Engineer: The target is a green-plant pyridoxal kinase, and the binder is a 75-residue minibinder.

Target: MAPPPILSLALPSETGRVLSIQSHTVQGYVGNKSAVFPLQLLGYDVDPINSVQFSNHTGYPSFKGQVLNGQQLWDLVEGLAANDLLFYTHLLTGYIGSVSFLKTVLEVVEKLRSINPGLIYVCDPVMGDEGKLYVPMELVSVYREKVVPVASMLTPNQFEVEQLTGLRYGGLSTGTTSL

Starting binder: MKIYDDDDDDDVSVYEINGKYIYLFKTKKSVLAMISNRDEKVIKKIAKEFKKNRSNFSSAELKALLSLLAIKYSS

Here is the predicted structure of the unmutated complex.
């Protein structure tokens, strides 16, 4: 049973449980730090798994912290399952920096759906912006080939749509017809 | 493949790929999109509320808003 929301008088009457696998920073509002509170205001019970714990976002000149690897992610999921706590209505994912971690997330989707076939997976496929790729090319392939088929919704920007589909939105064709 | 521009919303284009629909929501600061296998009615509700609540948000804030609306209207 999810803990009762303290401010439930202002929240929607509906509830659900969200597993949110996103970044955490000590300073700043990115990833889980920006997502958890608004979802709680909507009446959801939100359980964060912090894919990283950093001092700050990586746009600063430097940062320190720890990265959760795929085995550590899986250990947490197994711990929840062992105590019958792995029932979720939604999975939410954000920035993922490695192929091995993303592949573990795909295993988590399968396990969550084995318990709740109605699981809604909302994926922010963070890969880049404005023509600049922030992740290895291998990760793009896994998103395109493995994540898109199983995600319920994705929230890409225009650059990320181009990566997932191979289409160039809003631009002129760069190819010249040889004829 | 682009199916059509939604001329009623000026800033929404629809593509179909691999059985999913891509809805591109253009804003003054960025173009945001959603790939979904959900009912078009659900997507239109999200788009309507997204347009109503957007203002001087950053690109990251707009992505967060869209994710929030996706969860809100997922059931």
């Amino acid at each position: 049973m999810a803990p009762p929301p303290i401010l439930s008088l202002a929240l929607p009457s509906e509830t659900g449980r969200v597993l949110s696998i996103q970044s955490h920073t000590v300073q700043g509002y990115v990833g889980n730090k920006s997502a958890v509170f608004p979802l709680q205001l909507l009446g959801y019970d939100v359980d964060p798994i912090n894919s990283v714990q950093f001092s700050n976002h990586t746009g600063y000149p430097s940062f320190k912290g720890q990265v959760l690897n795929g085995q550590q992610l899986w250990d947490l999921v197994e711990g929840l399952a062992a105590n019958d706590l792995l029932f979720y209505t939604h999975l939410l994912t954000g920035y993922i920096g490695s192929v091995s971690f993303l592949k573990t997330v795909l295993e988590v989707v399968e396990k969550l759906r084995s318990i709740n076939p109605g699981l809604i997976y909302v994926c922010d496929p963070v890969m880049g912006d404005e023509g600049k790729l922030y992740v290895p090319m291998e990760l793009v392939s896994v998103y395109r080939e493995k994540v898109v088929p199983v995600a319920s919704m994705l929230t890409p920007n225009q650059f990320e749509v181009e990566q997932l589909t191979g289409l160039r939105y809003g631009g002129l064709s760069t190819g010249t017809t040889s004829l | 493949m682009k199916i059509y521009d939604d001329d009623d919303d000026d800033d929404v284009s629809v593509y179909e790929i691999n059985g999913k629909y891509i809805y591109l929501f253009k804003t003054k600061k960025s173009v945001l999109a959603m790939i979904s296998n959900r009912d078009e009615k659900v997507i239109k509700k999200i788009a309507k509320e997204f347009k109503k609540n957007r203002s001087n948000f950053s690109s990251a804030e707009l992505k967060a808003l869209l994710s929030l609306l996706a969860i809100k209207y997922s059931s």

Where do they meet?

Analyst: The binder's fourth strand pairs with the target backbone at Leu154, Pro156 and Gln158. Its second helix lies against a largely hydrophobic surface that includes target Leu39, Tyr44 and Leu92. Every structure here, and every gain, loss or tie, is a computed estimate rather than a measurement. Each mutant is built on and compared with the template, the best design so far.

Engineer: How does predicted affinity change with Lys72→Ala?

Analyst: It falls. On the second helix, Lys72 only grazes target Leu42 and Tyr44, as does alanine. The pose shifts, but these faint contacts don't explain the loss.

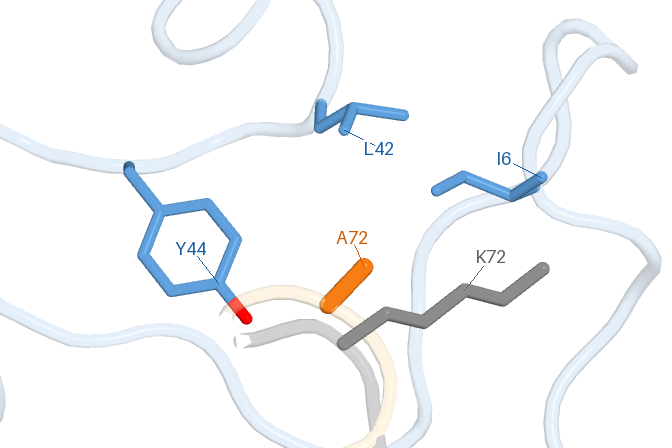
Lys72→Ala, with the old side chain gray, the new one orange, and target Ile6, Leu42 and Tyr44 blue. Here and below, any dashes link polar atoms that lie close in one sampled model; the text goes by what most predictions agree on, which may be fewer bonds.

Engineer: Would Tyr15→Phe + Lys20→Ala + Leu68→Ala be a step backward?

Analyst: Yes, predicted binding worsens, and no reliable pose emerges. Binder Tyr15 normally meets target Tyr169, Lys20 meets target Val148, and Leu68 covers target Pro38, Leu39 and Leu42. The alanines probably sacrifice packing, though no edit is isolated.

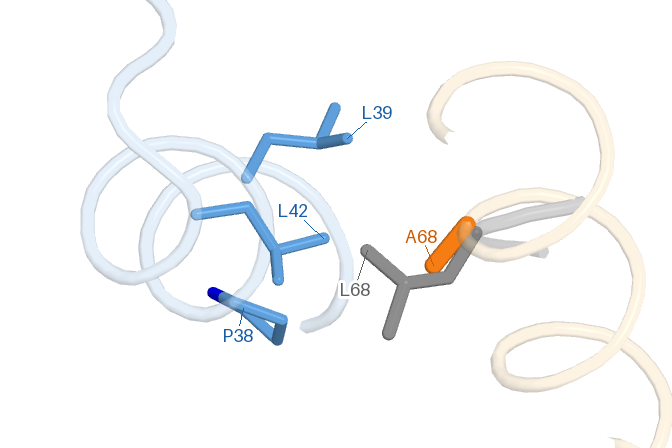
Leu68→Ala beside target Pro38, Leu39 and Leu42.

Engineer: Does Tyr4→Phe cost us anything?

Analyst: No, predicted binding holds. Neither ring on this first strand keeps steady contact with the target. Some packing appears elsewhere, but the template stays.

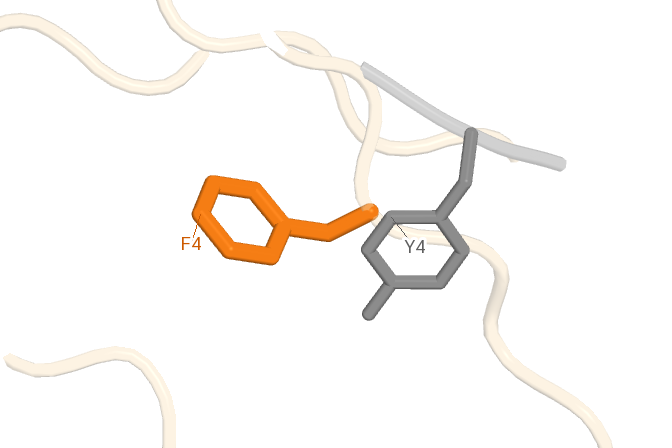
Tyr4→Phe, with the old binder laid onto the new pose and no target residue nearby.

Engineer: Can Ser36→Val + Arg38→Tyr + Lys63→Tyr out-bind the template?

Analyst: No, it is predicted to fall far short, without a trustworthy pose. In the template, Ser36 and Arg38 rest on target Met153, while helical Lys63 forms salt bridges with target Asp124 and Glu160. Tyrosine lacks that positive charge, one plausible contributor.

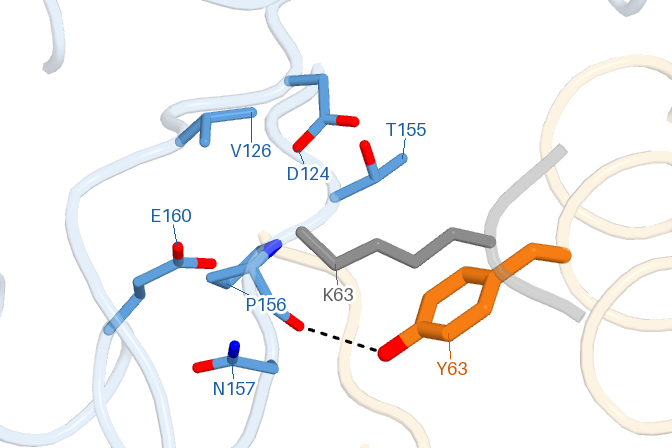
Lys63→Tyr near target Asp124, Asn157 and Glu160.

Engineer: Does Tyr15→Phe + Ile46→Met make the binder stick better?

Analyst: No, modelled binding is worse. The ring on the second strand trades target Tyr169 for Leu172, and Met46, on the first helix, only brushes target Met153, where isoleucine packs. Either could matter.

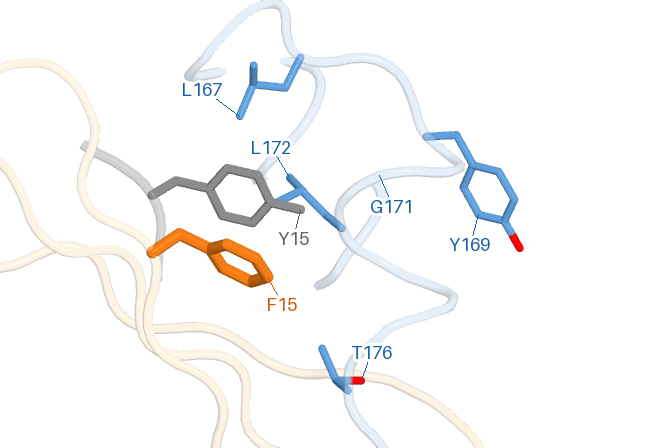
Tyr15→Phe near target Tyr169 and Leu172.

Engineer: What does Ser67→Leu do to predicted affinity?

Analyst: It lowers it. Serine on the second helix lightly touches target Leu92, Val122 and Thr155. Leucine packs against Leu92, but other binder residues lose contacts with target Met153, Asn157 and Leu42, suggesting that the bulk disturbs the fit.

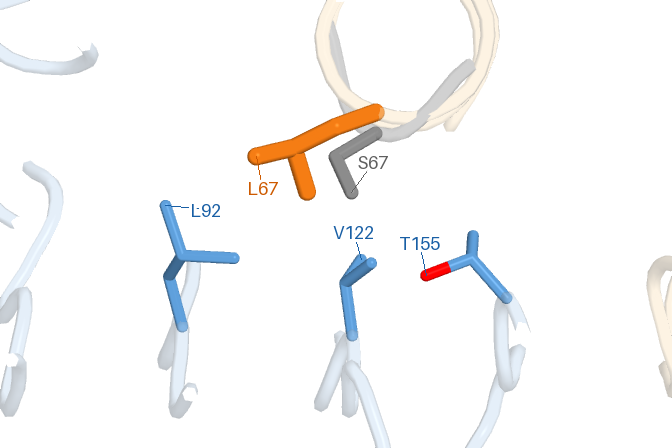
Ser67→Leu among target Leu92, Val122 and Thr155.

Engineer: Would Ile46→Met alone be a step backward?

Analyst: Yes, computed binding worsens. Both side chains lie against target Met153, so the contacts offer no clear reason. Methionine's greater flexibility may be a cost.

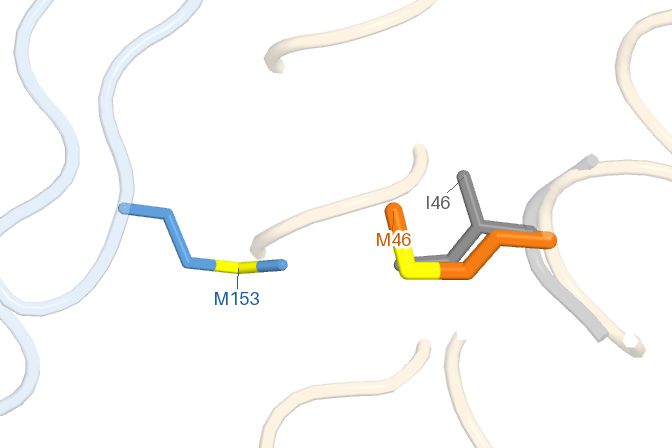
Ile46→Met beside target Met153.

Engineer: Does Val31→Ile + Ile46→Lys cost any binding?

Analyst: Yes, the predicted loss is large, and the pose is uncertain. Template Val31 pairs with the backbone of target Gln158. Lys46 would put a charge where isoleucine meets hydrophobic target Met153, a possible cause that this pair cannot establish.

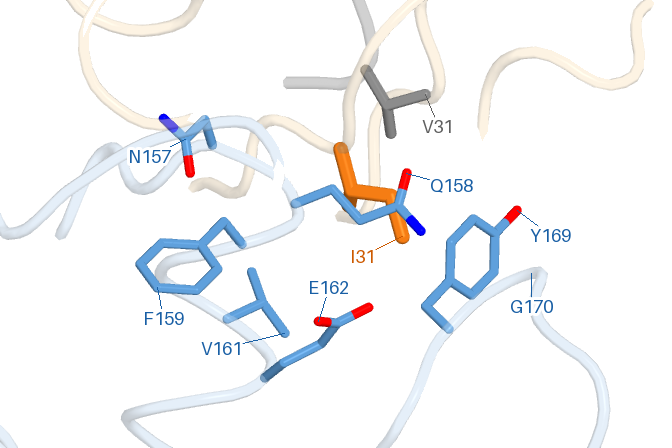
Val31→Ile laid onto the earlier pose, near target Gln158 and Tyr169.

Engineer: Can Ile35→Lys + Ser67→Thr + Leu68→Ala beat the template?

Analyst: No, predicted binding falls far short, with no dependable pose. On the fourth strand, Ile35 normally nestles against target Leu154, Pro156 and Leu164. Lysine probably suits that nonpolar patch poorly, though the helix edits may contribute.

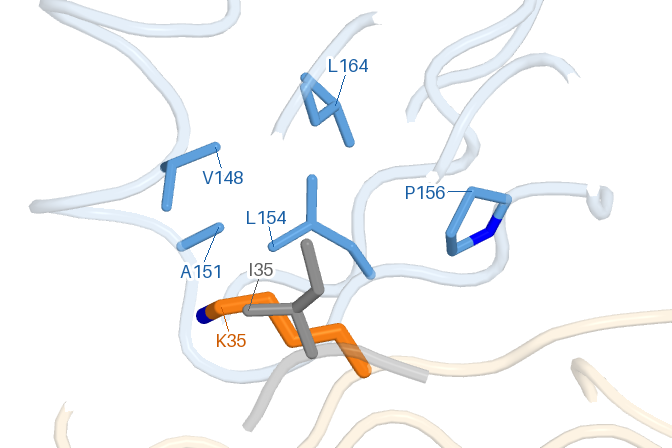
Ile35→Lys near target Leu154, Pro156 and Leu164.

Engineer: Does Leu24→Met + Ala60→His + Leu68→Ile make it stick better?

Analyst: Yes, predicted binding improves, and this becomes the template. On the third strand, residue 24 switches from target Tyr169 to Gln158. Ile68 keeps target Pro38 and Leu39 but leaves Leu42, and neither residue at binder position 60 makes steady contact. No single edit can take the credit.

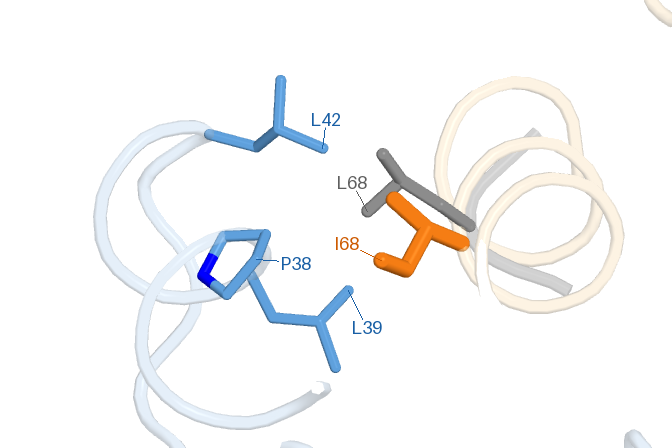
Leu68→Ile beside target Pro38, Leu39 and Leu42.

Engineer: Describe the change in predicted affinity from Ile17→Trp.

Analyst: It rises, and the edit joins the template. From the second strand, isoleucine meets target Leu167, whereas tryptophan spans target Val148, Leu164 and Thr165. Its broad ring likely buries more nonpolar surface. Binder Ser36 also gains a hydrogen bond to the backbone of target Ser152.

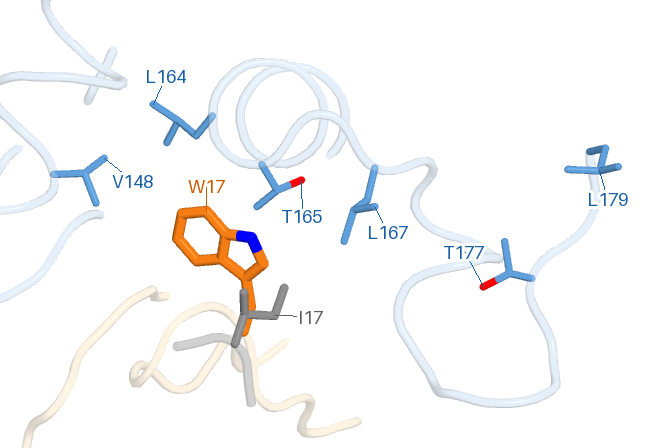
Ile17→Trp near target Val148, Leu164, Thr165 and Leu167.

Engineer: Would Asn37→His + Lys72→Thr set us back?

Analyst: Yes, modelled binding weakens. Binder loop position 37 skims target Ser152 either way. Thr72 exchanges lysine's packing against target Leu42 for Leu11 and Tyr44, and binder Ile71 loses target Val18, perhaps a poor trade.

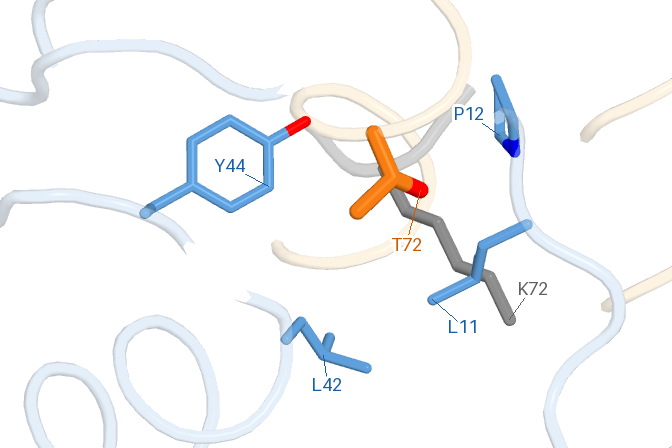
Lys72→Thr near target Leu11, Leu42 and Tyr44.

Engineer: Is there a cost to Met34→Phe + His60→Tyr?

Analyst: Yes, predicted binding drops. On the fourth strand, Phe34 retains target Met153 and adds Thr155, while both rings at binder position 60 meet target Val30 in this comparison. The contacts leave the drop unexplained.

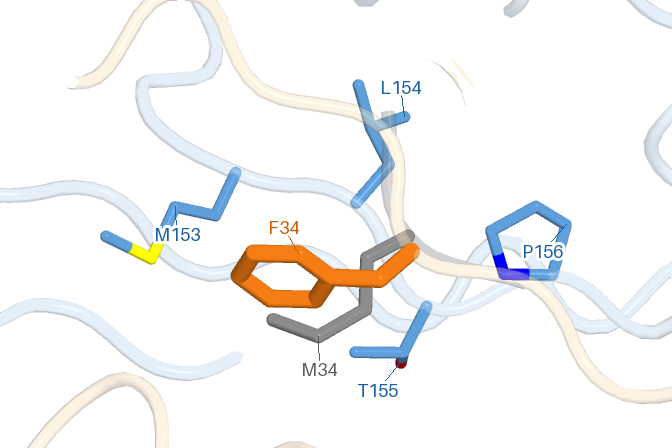
Met34→Phe beside target Met153 and Thr155.

Engineer: Can Tyr4→Phe out-bind the current template?

Analyst: No, the prediction is roughly a tie, so Tyr4 stays. The position still lacks steady target contact, which may be why its hydroxyl matters little.

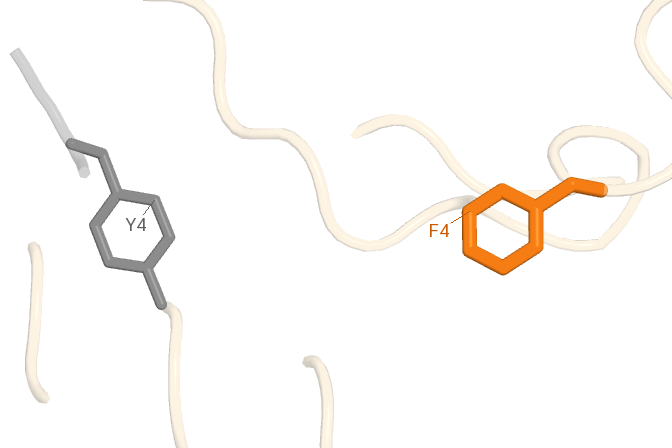
Tyr4→Phe, with the old binder overlaid on the new pose and no target residue in range.

Engineer: Does Met34→Asp + Ile35→Pro tighten binding?

Analyst: No, predicted binding is far worse. Asp34 swaps packing against target Met153 for a backbone bond to Ser152. Pro35 loses isoleucine's packing and its backbone bond to target Leu154, and the pose shifts. Proline has no amide hydrogen to donate, so it plausibly disrupts strand pairing.

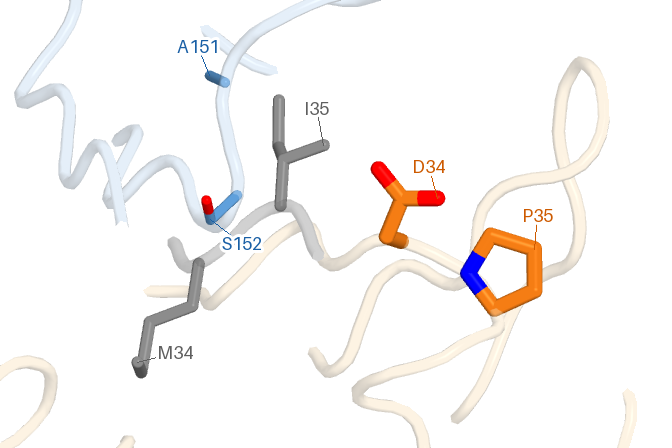
Met34→Asp + Ile35→Pro near target Ala151 and Ser152, with the old binder laid onto the new pose.

Engineer: How does predicted affinity respond to Ser67→Pro + Ile71→Val + Lys72→Pro?

Analyst: It falls sharply. In the template, Ser67 hydrogen-bonds to target Thr155, and Ile71 sits among target Val18, Leu39, Tyr44, His90 and Leu92. The mutant shifts, losing that bond, moving Val71 to target Ile120 and Met153, and leaving Pro72 without a steady partner. The prolines may distort the helix.

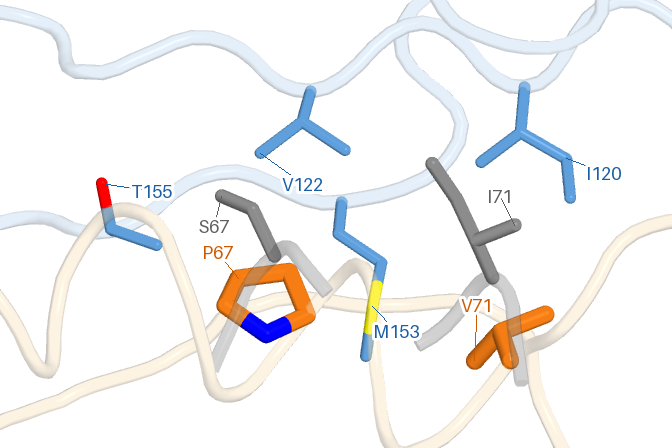
Ser67→Pro + Ile71→Val near target Ile120, Val122, Met153 and Thr155, with the old binder laid onto the new pose.

Engineer: Would Met34→Leu + Asn37→Phe + Ile71→Asn be a step backward?

Analyst: Yes, a large one in predicted binding. Binder positions 34 and 37 keep similar contacts. Asn71 hydrogen-bonds to target His90 but gives up Val18, Leu39 and Leu92, while binder Ser67 and Ser74 lose hydrogen bonds. A polar amide in that hydrophobic pocket is a likely contributor.

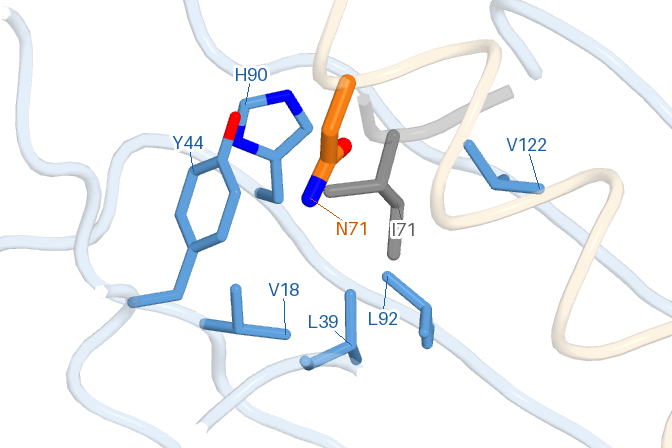
Ile71→Asn among target Val18, Leu39, Tyr44, His90 and Leu92.

Engineer: Does Lys2→Val + Val31→Ile cost us anything?

Analyst: No, it gains predicted binding and becomes the template. Binder position 2 has no steady contact either way. Ile31 keeps the backbone bond to target Gln158 and trades Tyr169 for Leu172, while binder Met34 gains target Thr155. The edits aren't separated, but tolerance of Ile31 here points to Lys46 in the earlier pair.

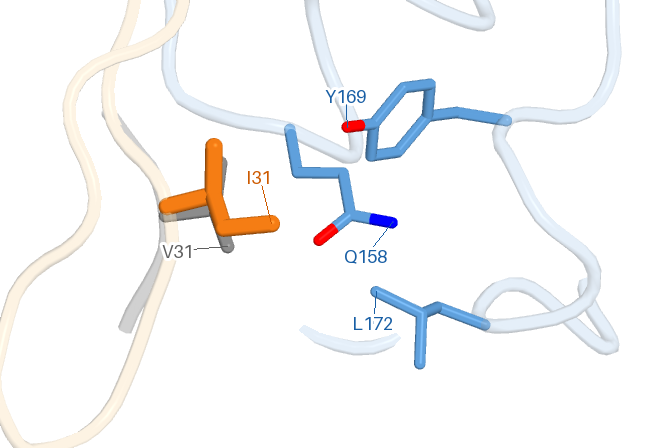
Val31→Ile near target Gln158, Tyr169 and Leu172.

Engineer: Which design is best overall?

Analyst: The one carrying Lys2→Val + Ile17→Trp + Leu24→Met + Val31→Ile + Ala60→His + Leu68→Ile. It is predicted to bind far better than the start, with a confidently modelled interface.

Final binder: MVIYDDDDDDDVSVYEWNGKYIYMFKTKKSILAMISNRDEKVIKKIAKEFKKNRSNFSSHELKALLSILAIKYSS

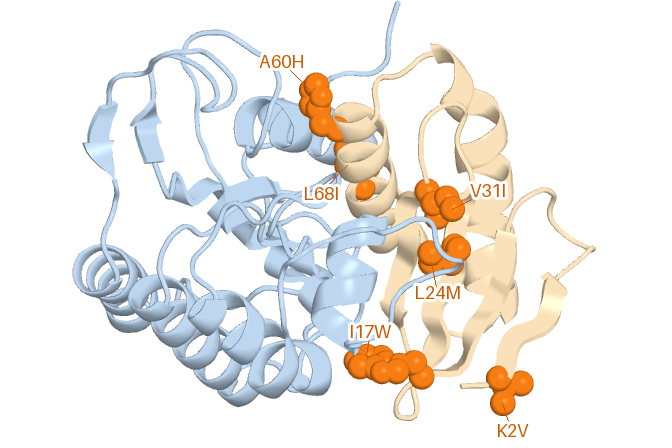
The final complex, with the target pale blue, the binder pale orange and side chains that differ from the start as orange spheres.

Engineer: What does this target want from a binder?

Analyst: The predictions favor a strand whose Ile31, Ala33 and Ile35 pair with the backbone of target Gln158, Pro156 and Leu154. They also favor a large aromatic at binder position 17, over target Val148, Leu164 and Thr165, the only gain traced to a single edit.

On the binder's second helix, they favor branched hydrophobic residues at 68 and 71 for the surface around target Leu39, a small hydrogen-bonding serine at 67, and positive Lys63 facing target Asp124 and Glu160. Single edits also support keeping binder Ile46 and Lys72.

They disfavor leucine's bulk at binder position 67, prolines in the contacting strand or helix, charge at 35 or 46, and a polar residue at 71. All but the first of those cautions are inferred from combined edits.